The target is proteasome subunit beta type-2-A from Arabidopsis thaliana, a component of the proteasome core. The site spans helices, loops and short stretches of strand, where exposed aromatic and aliphatic side chains lie among polar and charged groups.

Target sequence: MECVFGLVGNGFAIVAADTSAVHSILLHKNNEDKIMVLDSHKLVAASGEPGDRVQFTEYVQKNVSLYKFRNGIPLTTAAAANFTRGELATALRKNPYSVNILMAGYDDESGASLYYIDYIATLHKVDKGAFGYGSYFSLSTMDRHYRSDMSVEEAIELVDKCILEIRSRLVVAPPNFVIKIVDKDGARDYAWRQSVKDVTTAVV

The starting design is an 81-residue minibinder that meets this site mainly through helices 2 and 3: GLAEEFERLFEEAKRKIEEFEEEGYKDLDKLMEIMRLFIRLYLVIVEMGSKYPNLLKYAERQDRLRKKLARLMRAYRRANQ

Here is the predicted structure of the unmutated complex.
């Protein structure tokens, strides 16, 4: 089960993802970082088939890096999102990827942004978005409490409400989360939300 | 209501999957229809919201269909190498 979600506040964007990696019938990893730093001011959070997710996001990262190397300036967040959508669209005719992406970024001229890109190459600029099984709970929580003028502290409180809602519904194996932020100072880890207590209590 | 809409879309998706499989996994337009139906099912669950009675029942059914769809996408890739 996966949950990837994000939101845009006043001058920043936040993405959060569960850290579970499941292959076949077993949990293989509980500290997988599904939020890639795409470049100094961009984050990519991906959901979908694990192999496709890794392969595709690494492909995007390589191309974004090559563009900066060749041109001396990075892609804007909008341009990187459109490139990503274009590659998914091209793949649909030959080798479709089972991957959905939230791309968060900060650009000097346009500020913070979040892009929703699904596996049929639909692209939306959004204030909040989610993918995966747990998204039904995080979207409902965000719809009730989201404001575009939120501070980082307020936004993190909302992210934590989303995590609590997800964990209350996934009693058997409550997921852990990584939270990352991007603003004018760049993309970076914000927090890791681990709950040994929730996992142990849910099983009993 | 939302439960009836979910059931209608779910049965349509199952039927389209059977057709795609019977046709040998080669019809991209059919695969795209299945993918769109999956998105529509997702949107119904989002509209239900976290407080909807038995939400997890619908979410788990849609998740099983998601796993099936992933297999179909791999089968399409192989059929079109």

All structures and binding outcomes here are computed, not measured. Each design is compared with the template, the best variant up to that point, and all mutations are in the binder.

Introduced into the binder, Leu56Ala gives a lower predicted affinity. Leu56, in helix 3, rests against target Phe137, whereas the alanine variant cannot be placed confidently. A methyl group is probably too short to maintain this hydrophobic contact.

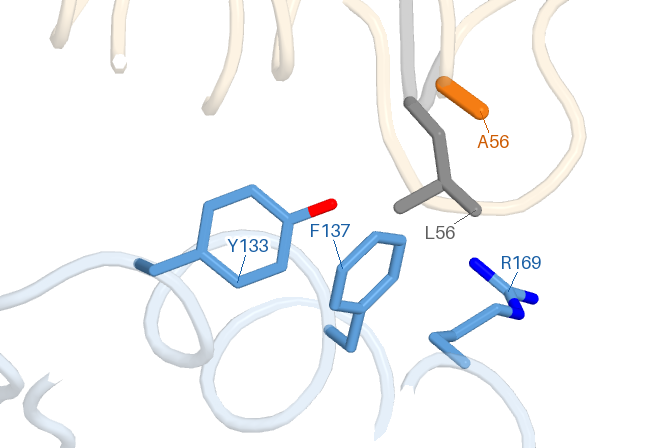
Leu56Ala, with the old side chain in gray, the new one in orange, and target Tyr133, Phe137 and Arg169 in blue. These views use one predicted model apiece and draw its polar contacts as dashes; the text follows the consensus of the predictions, so the two can differ.

The modelled grip of the Val46Trp variant on the target loosens. Val46, in helix 2, fits against target Tyr136 and Leu139. No reliable complex emerges with tryptophan, suggesting that the indole exceeds the available space.

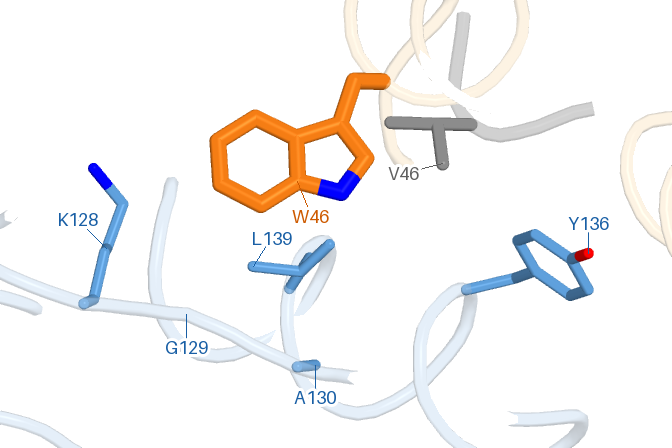
Val46Trp beside target Ala130, Tyr136 and Leu139.

The predicted interface after Gln62Leu+Ala70Met is less stable. In helix 3, Gln62 hydrogen-bonds to target Tyr136 and Ala70 touches target Glu49. Leucine cannot form that bond and methionine may crowd the glutamate, but the variant's placement is uncertain and the two effects cannot be separated.

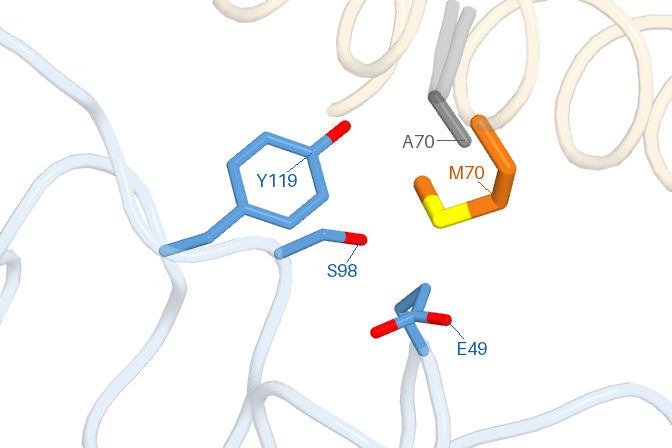
Ala70Met near target Glu49, Ser98 and Tyr119.

As a result of Met32Gln, predicted affinity increases greatly. This helix 2 position exchanges packing against target Leu92 for a hydrogen bond to its backbone. Nearby, binder Met35 gains contact with target Leu92 and a backbone hydrogen bond to target Tyr119, while binder Arg36 replaces it against target Ile120; binder Tyr76 leaves target Pro96. The amide plausibly anchors the helix more precisely than a flexible thioether. This design becomes the template.

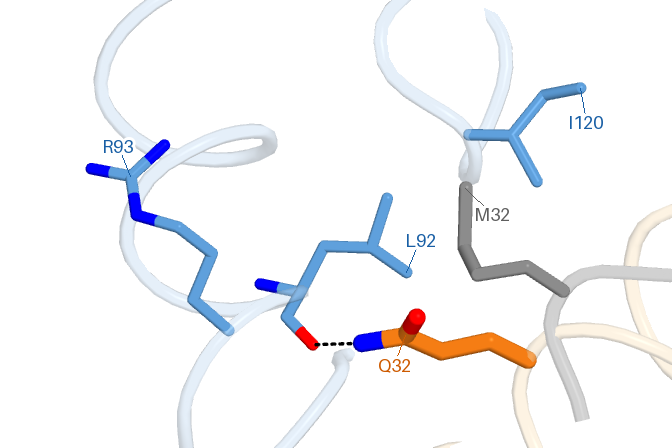
Met32Gln with target Leu92, Arg93 and Ile120.

Our calculations indicate that Leu28Gln+Asp63Gly strongly disfavors complex formation. Leu28, in helix 2, lies against target Arg93, Lys94 and Pro96, and Asp63, in helix 3, against target Tyr133. The variant has no well-defined binding mode. Glutamine may pack less well than leucine, and glycine both removes a side chain and may weaken the helix.

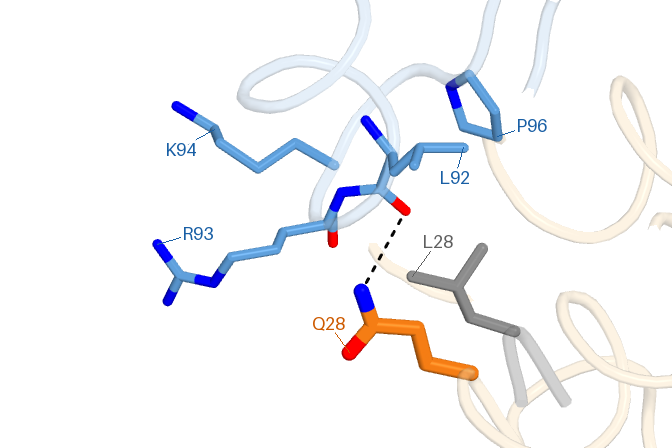
Leu28Gln among target Leu92, Arg93, Lys94 and Pro96.

Introduced into the binder, Ser50Tyr severely compromises computed affinity. Ser50, in the loop between helices 2 and 3, touches target Phe137 and hydrogen-bonds to target Ser140 and, through its backbone, target Arg169. Tyrosine instead contacts target Ser140 and Arg144, bonding to the former only through its backbone. Binder Met35 also loses its bond to target Tyr119, so the ring may displace the binder more broadly.

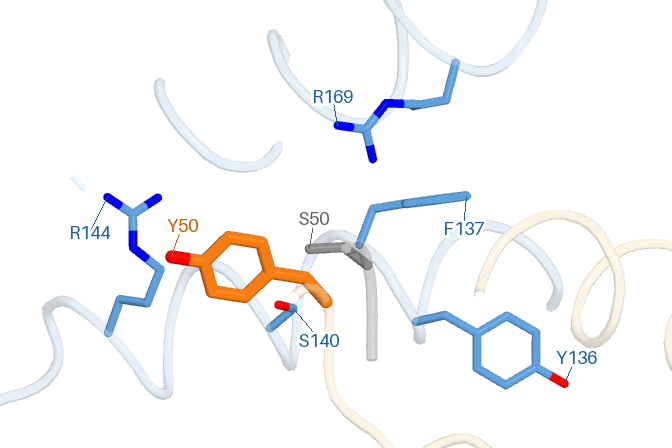
Ser50Tyr near target Phe137, Ser140, Arg144 and Arg169.

The predicted grip of the Val46Ile variant neither tightens nor loosens appreciably. Isoleucine meets target Tyr136 and Leu139 just as valine does, consistent with their similar branched, nonpolar character. The template keeps valine.

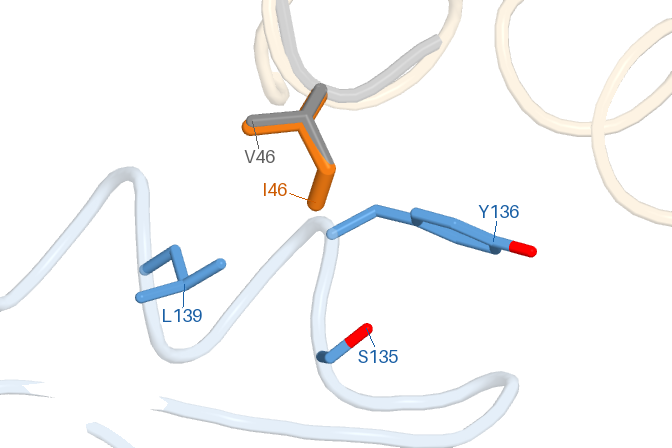
Val46Ile beside target Ser135, Tyr136 and Leu139.

The modelled interface after Ala59Leu+Gln62Arg is far less stable. Ala59, in helix 3, sits against target Tyr133 and Tyr136, and binder Gln62 bonds to the latter. With both enlarged, no convincing arrangement is found, possibly because the helix can no longer approach the two rings.

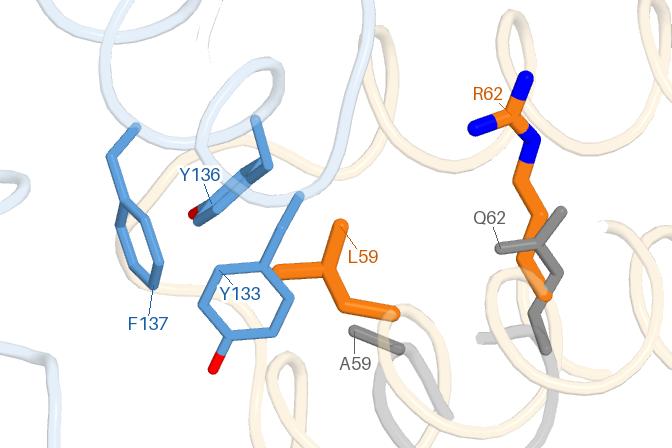
Ala59Leu+Gln62Arg with target Tyr133, Tyr136 and Phe137.

As a result of Phe38Val+Ala59Tyr, expected affinity decreases sharply. Phe38, in helix 2, only grazes target Tyr119, whereas Ala59 lies against target Tyr133 and Tyr136. The new contacts cannot be assigned reliably. Bulk at position 59 is again a likely cause, although neither design tests it alone.

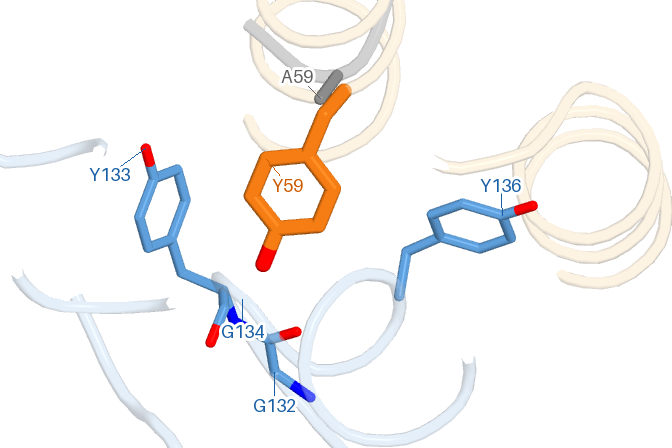
Ala59Tyr near target Gly132, Tyr133, Gly134 and Tyr136.

Our calculations indicate that Ile39Gln+Leu56Val is roughly neutral toward complex formation. Ile39, in helix 2, contacts target Asp118, Tyr119 and Ile120. Glutamine retains much of that packing and adds hydrogen bonds to target Tyr116 and Asp118 and, through its backbone, target Tyr119. Val56, however, gives up target Phe137 and merely brushes target Tyr133. A gain and a loss may cancel, and the template is unchanged.

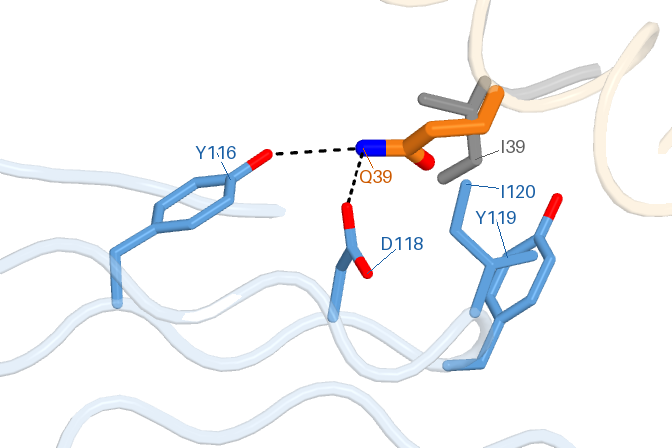
Ile39Gln with target Tyr116, Asp118, Tyr119 and Ile120.

Introduced together, Val46Glu+Met73Glu give a much lower predicted affinity. Val46 covers target Tyr136 and Leu139, while Met73, in helix 3, lies along target Pro96, Tyr97 and Ser98. The variant does not settle into a dependable orientation, perhaps because burying a carboxylate at either position costs too much hydration.

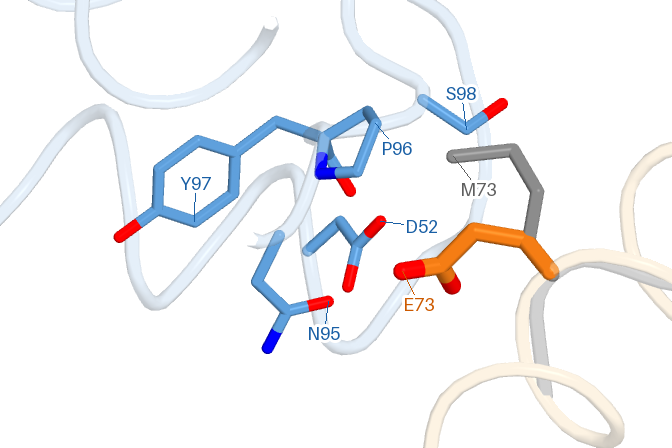
Met73Glu, overlaid on the template's pose, near target Asp52, Pro96, Tyr97 and Ser98.

The computed grip of the Leu43Trp variant tightens. Leu43, in helix 2, has no persistent partner, but tryptophan reaches target Tyr116. The larger ring presumably extends the interface with aromatic packing, and the mutation is carried forward.

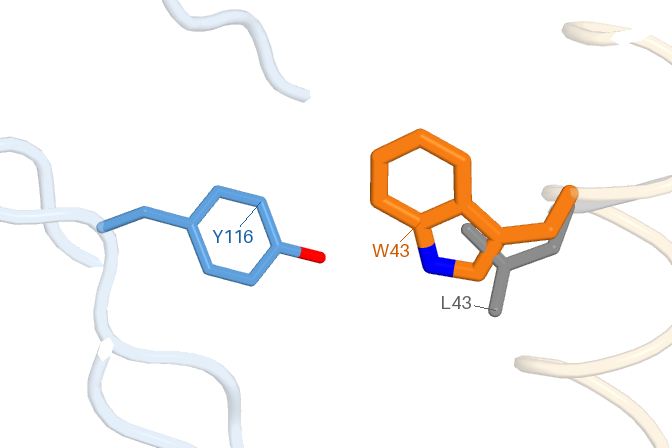
Leu43Trp beside target Tyr116.

The predicted interface after Phe38Gly+Tyr42Glu is more stable. Gly38 keeps only a trace of the contact with target Tyr119. Tyr42, also in helix 2, hydrogen-bonds to target Ser135 and the target Ala130 backbone and leans on target Tyr136; glutamate replaces these contacts with a hydrogen bond to that tyrosine. Binder Arg66 now also bonds to it and touches target Gly132, and binder Leu69 meets target Tyr119, although binder Met73 leaves target Pro96. Removing two rings may let helix 3 settle differently. Both mutations enter the template, their separate contributions unknown.

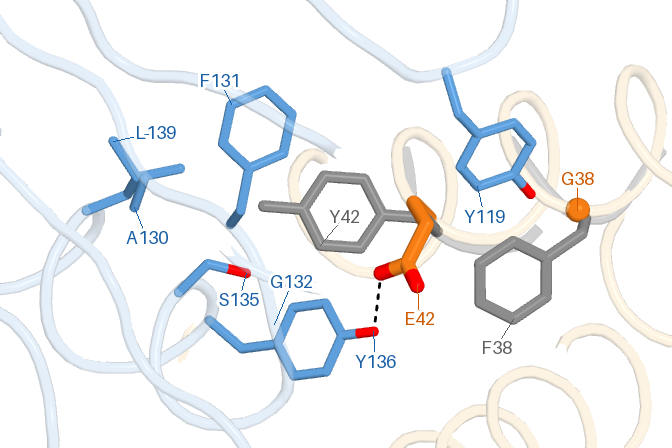
Phe38Gly+Tyr42Glu with target Tyr119, Ala130, Ser135 and Tyr136.

As a result of Ile39Gln+Met73Ile, modelled affinity increases. Gln39 still lies against target Asp118 and Ile120, and adds a hydrogen bond to target Tyr116 and a backbone bond to target Tyr119. Ile73 touches target Ser98 as methionine does, while binder Trp43 stops packing against target Tyr116. The new polar bonds offer a plausible explanation, but neither mutation is isolated. Both are retained.

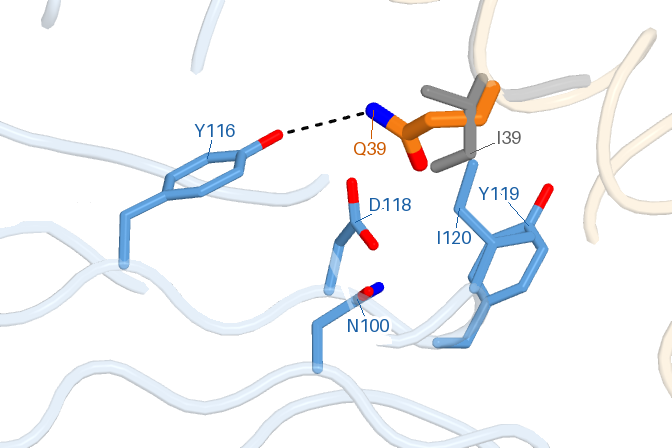
Ile39Gln among target Asn100, Tyr116, Asp118, Tyr119 and Ile120.

Our calculations indicate that Met35Ile+Trp43Gly strongly disfavors complex formation. Met35, in helix 2, bridges target Leu92, Pro96 and Tyr119, and in this template Trp43 hydrogen-bonds to target Tyr116. The variant's position on the target is unresolved. Isoleucine may lack methionine's reach, and glycine removes the indole altogether.

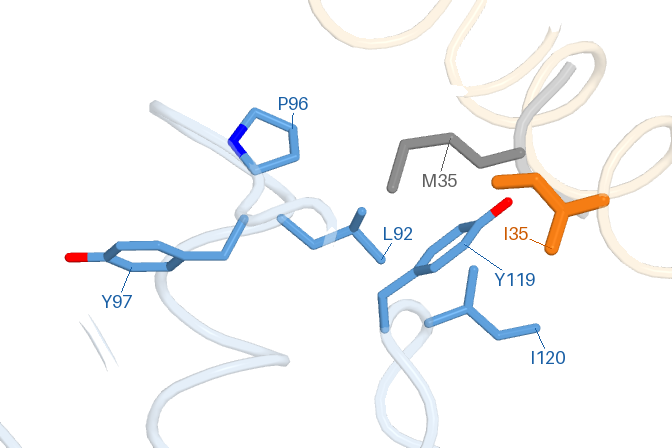
Met35Ile near target Leu92, Pro96 and Tyr119.

Introduced into the binder, Ile73Phe greatly reduces predicted affinity. The ring keeps the contact with target Ser98 and adds target Pro96, but binder Tyr76 loses that proline and binder Gln39 loses its backbone bond to target Tyr119. The rigid side chain appears to gain local packing at the expense of the wider fit.

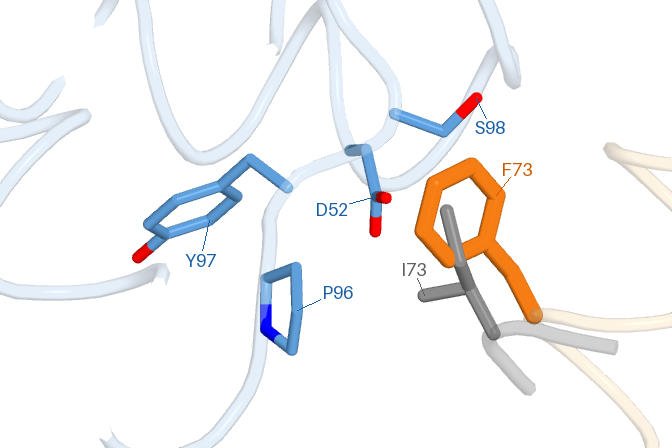
Ile73Phe beside target Pro96, Tyr97 and Ser98.

The modelled grip of the Arg66Ile+Ile73Met variant loosens. Position 66, in helix 3, trades its contact with target Gly132 and hydrogen bond to target Tyr136 for packing against target Tyr119. Met73 still touches target Ser98, and binder Glu42 gains packing on target Tyr136. Losing the arginine's bond is a likely cost, though methionine may contribute.

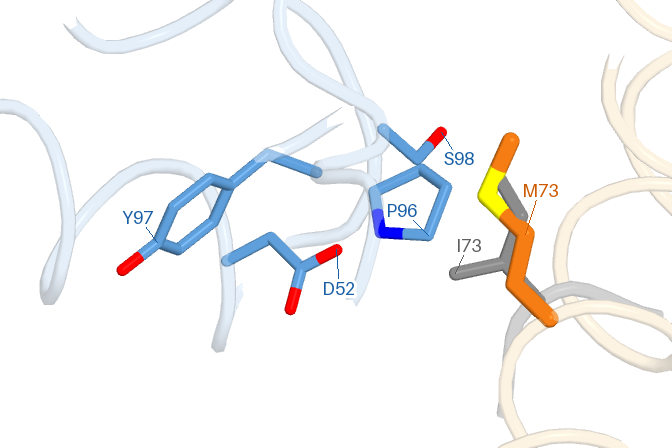
Ile73Met near target Asp52, Pro96, Tyr97 and Ser98.

The best design of the series carries Met32Gln+Phe38Gly+Ile39Gln+Tyr42Glu+Leu43Trp+Met73Ile. It is predicted to bind far better than the starting design, and its interface is modelled with confidence.

Final sequence: GLAEEFERLFEEAKRKIEEFEEEGYKDLDKLQEIMRLGQRLEWVIVEMGSKYPNLLKYAERQDRLRKKLARLIRAYRRANQ

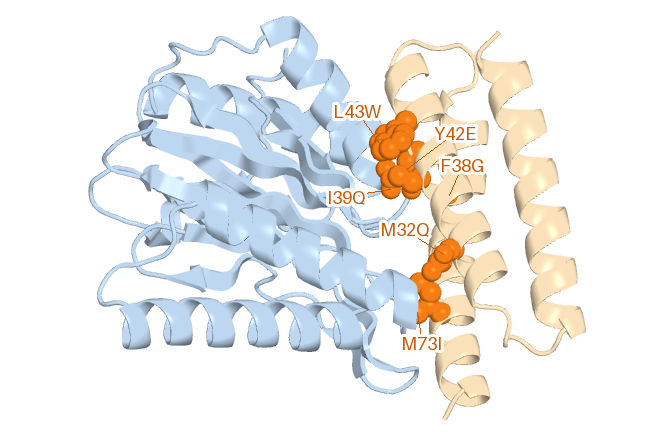
The final complex, with the target in pale blue, the binder in pale orange and side chains that differ from the start as orange spheres.

The predictions favor a binder that combines closely fitted nonpolar contacts with well-placed hydrogen bonds. On helix 2, they favor glutamine at 32 for the backbone of target Leu92 and tryptophan at 43 for target Tyr116. Glutamine at 39, also facing target Tyr116, and glutamate at 42 with glycine at 38 are supported only as parts of paired mutations. Binder Leu28 and Met35 cover the region around target Pro96, valine or isoleucine at 46 suits target Tyr136 and Leu139, and a small polar residue at loop position 50 suits target Ser140.

On helix 3, the favored arrangement has leucines at 55 and 56 against target Phe137, alanine at 59 and arginine at 66 against target Tyr136, and isoleucine at 73 beside target Ser98. Binder Arg74 and Arg77, which are not varied, form salt bridges with target Glu49 and Asp52, respectively. The predictions disfavor aromatic bulk at 46, 50 and 73 and truncation to alanine at 56. Less certainly, because the evidence comes from pairs, they also disfavor large residues at 59, carboxylates at 46 and 73, and loss of binder Leu28, Met35 or Arg66.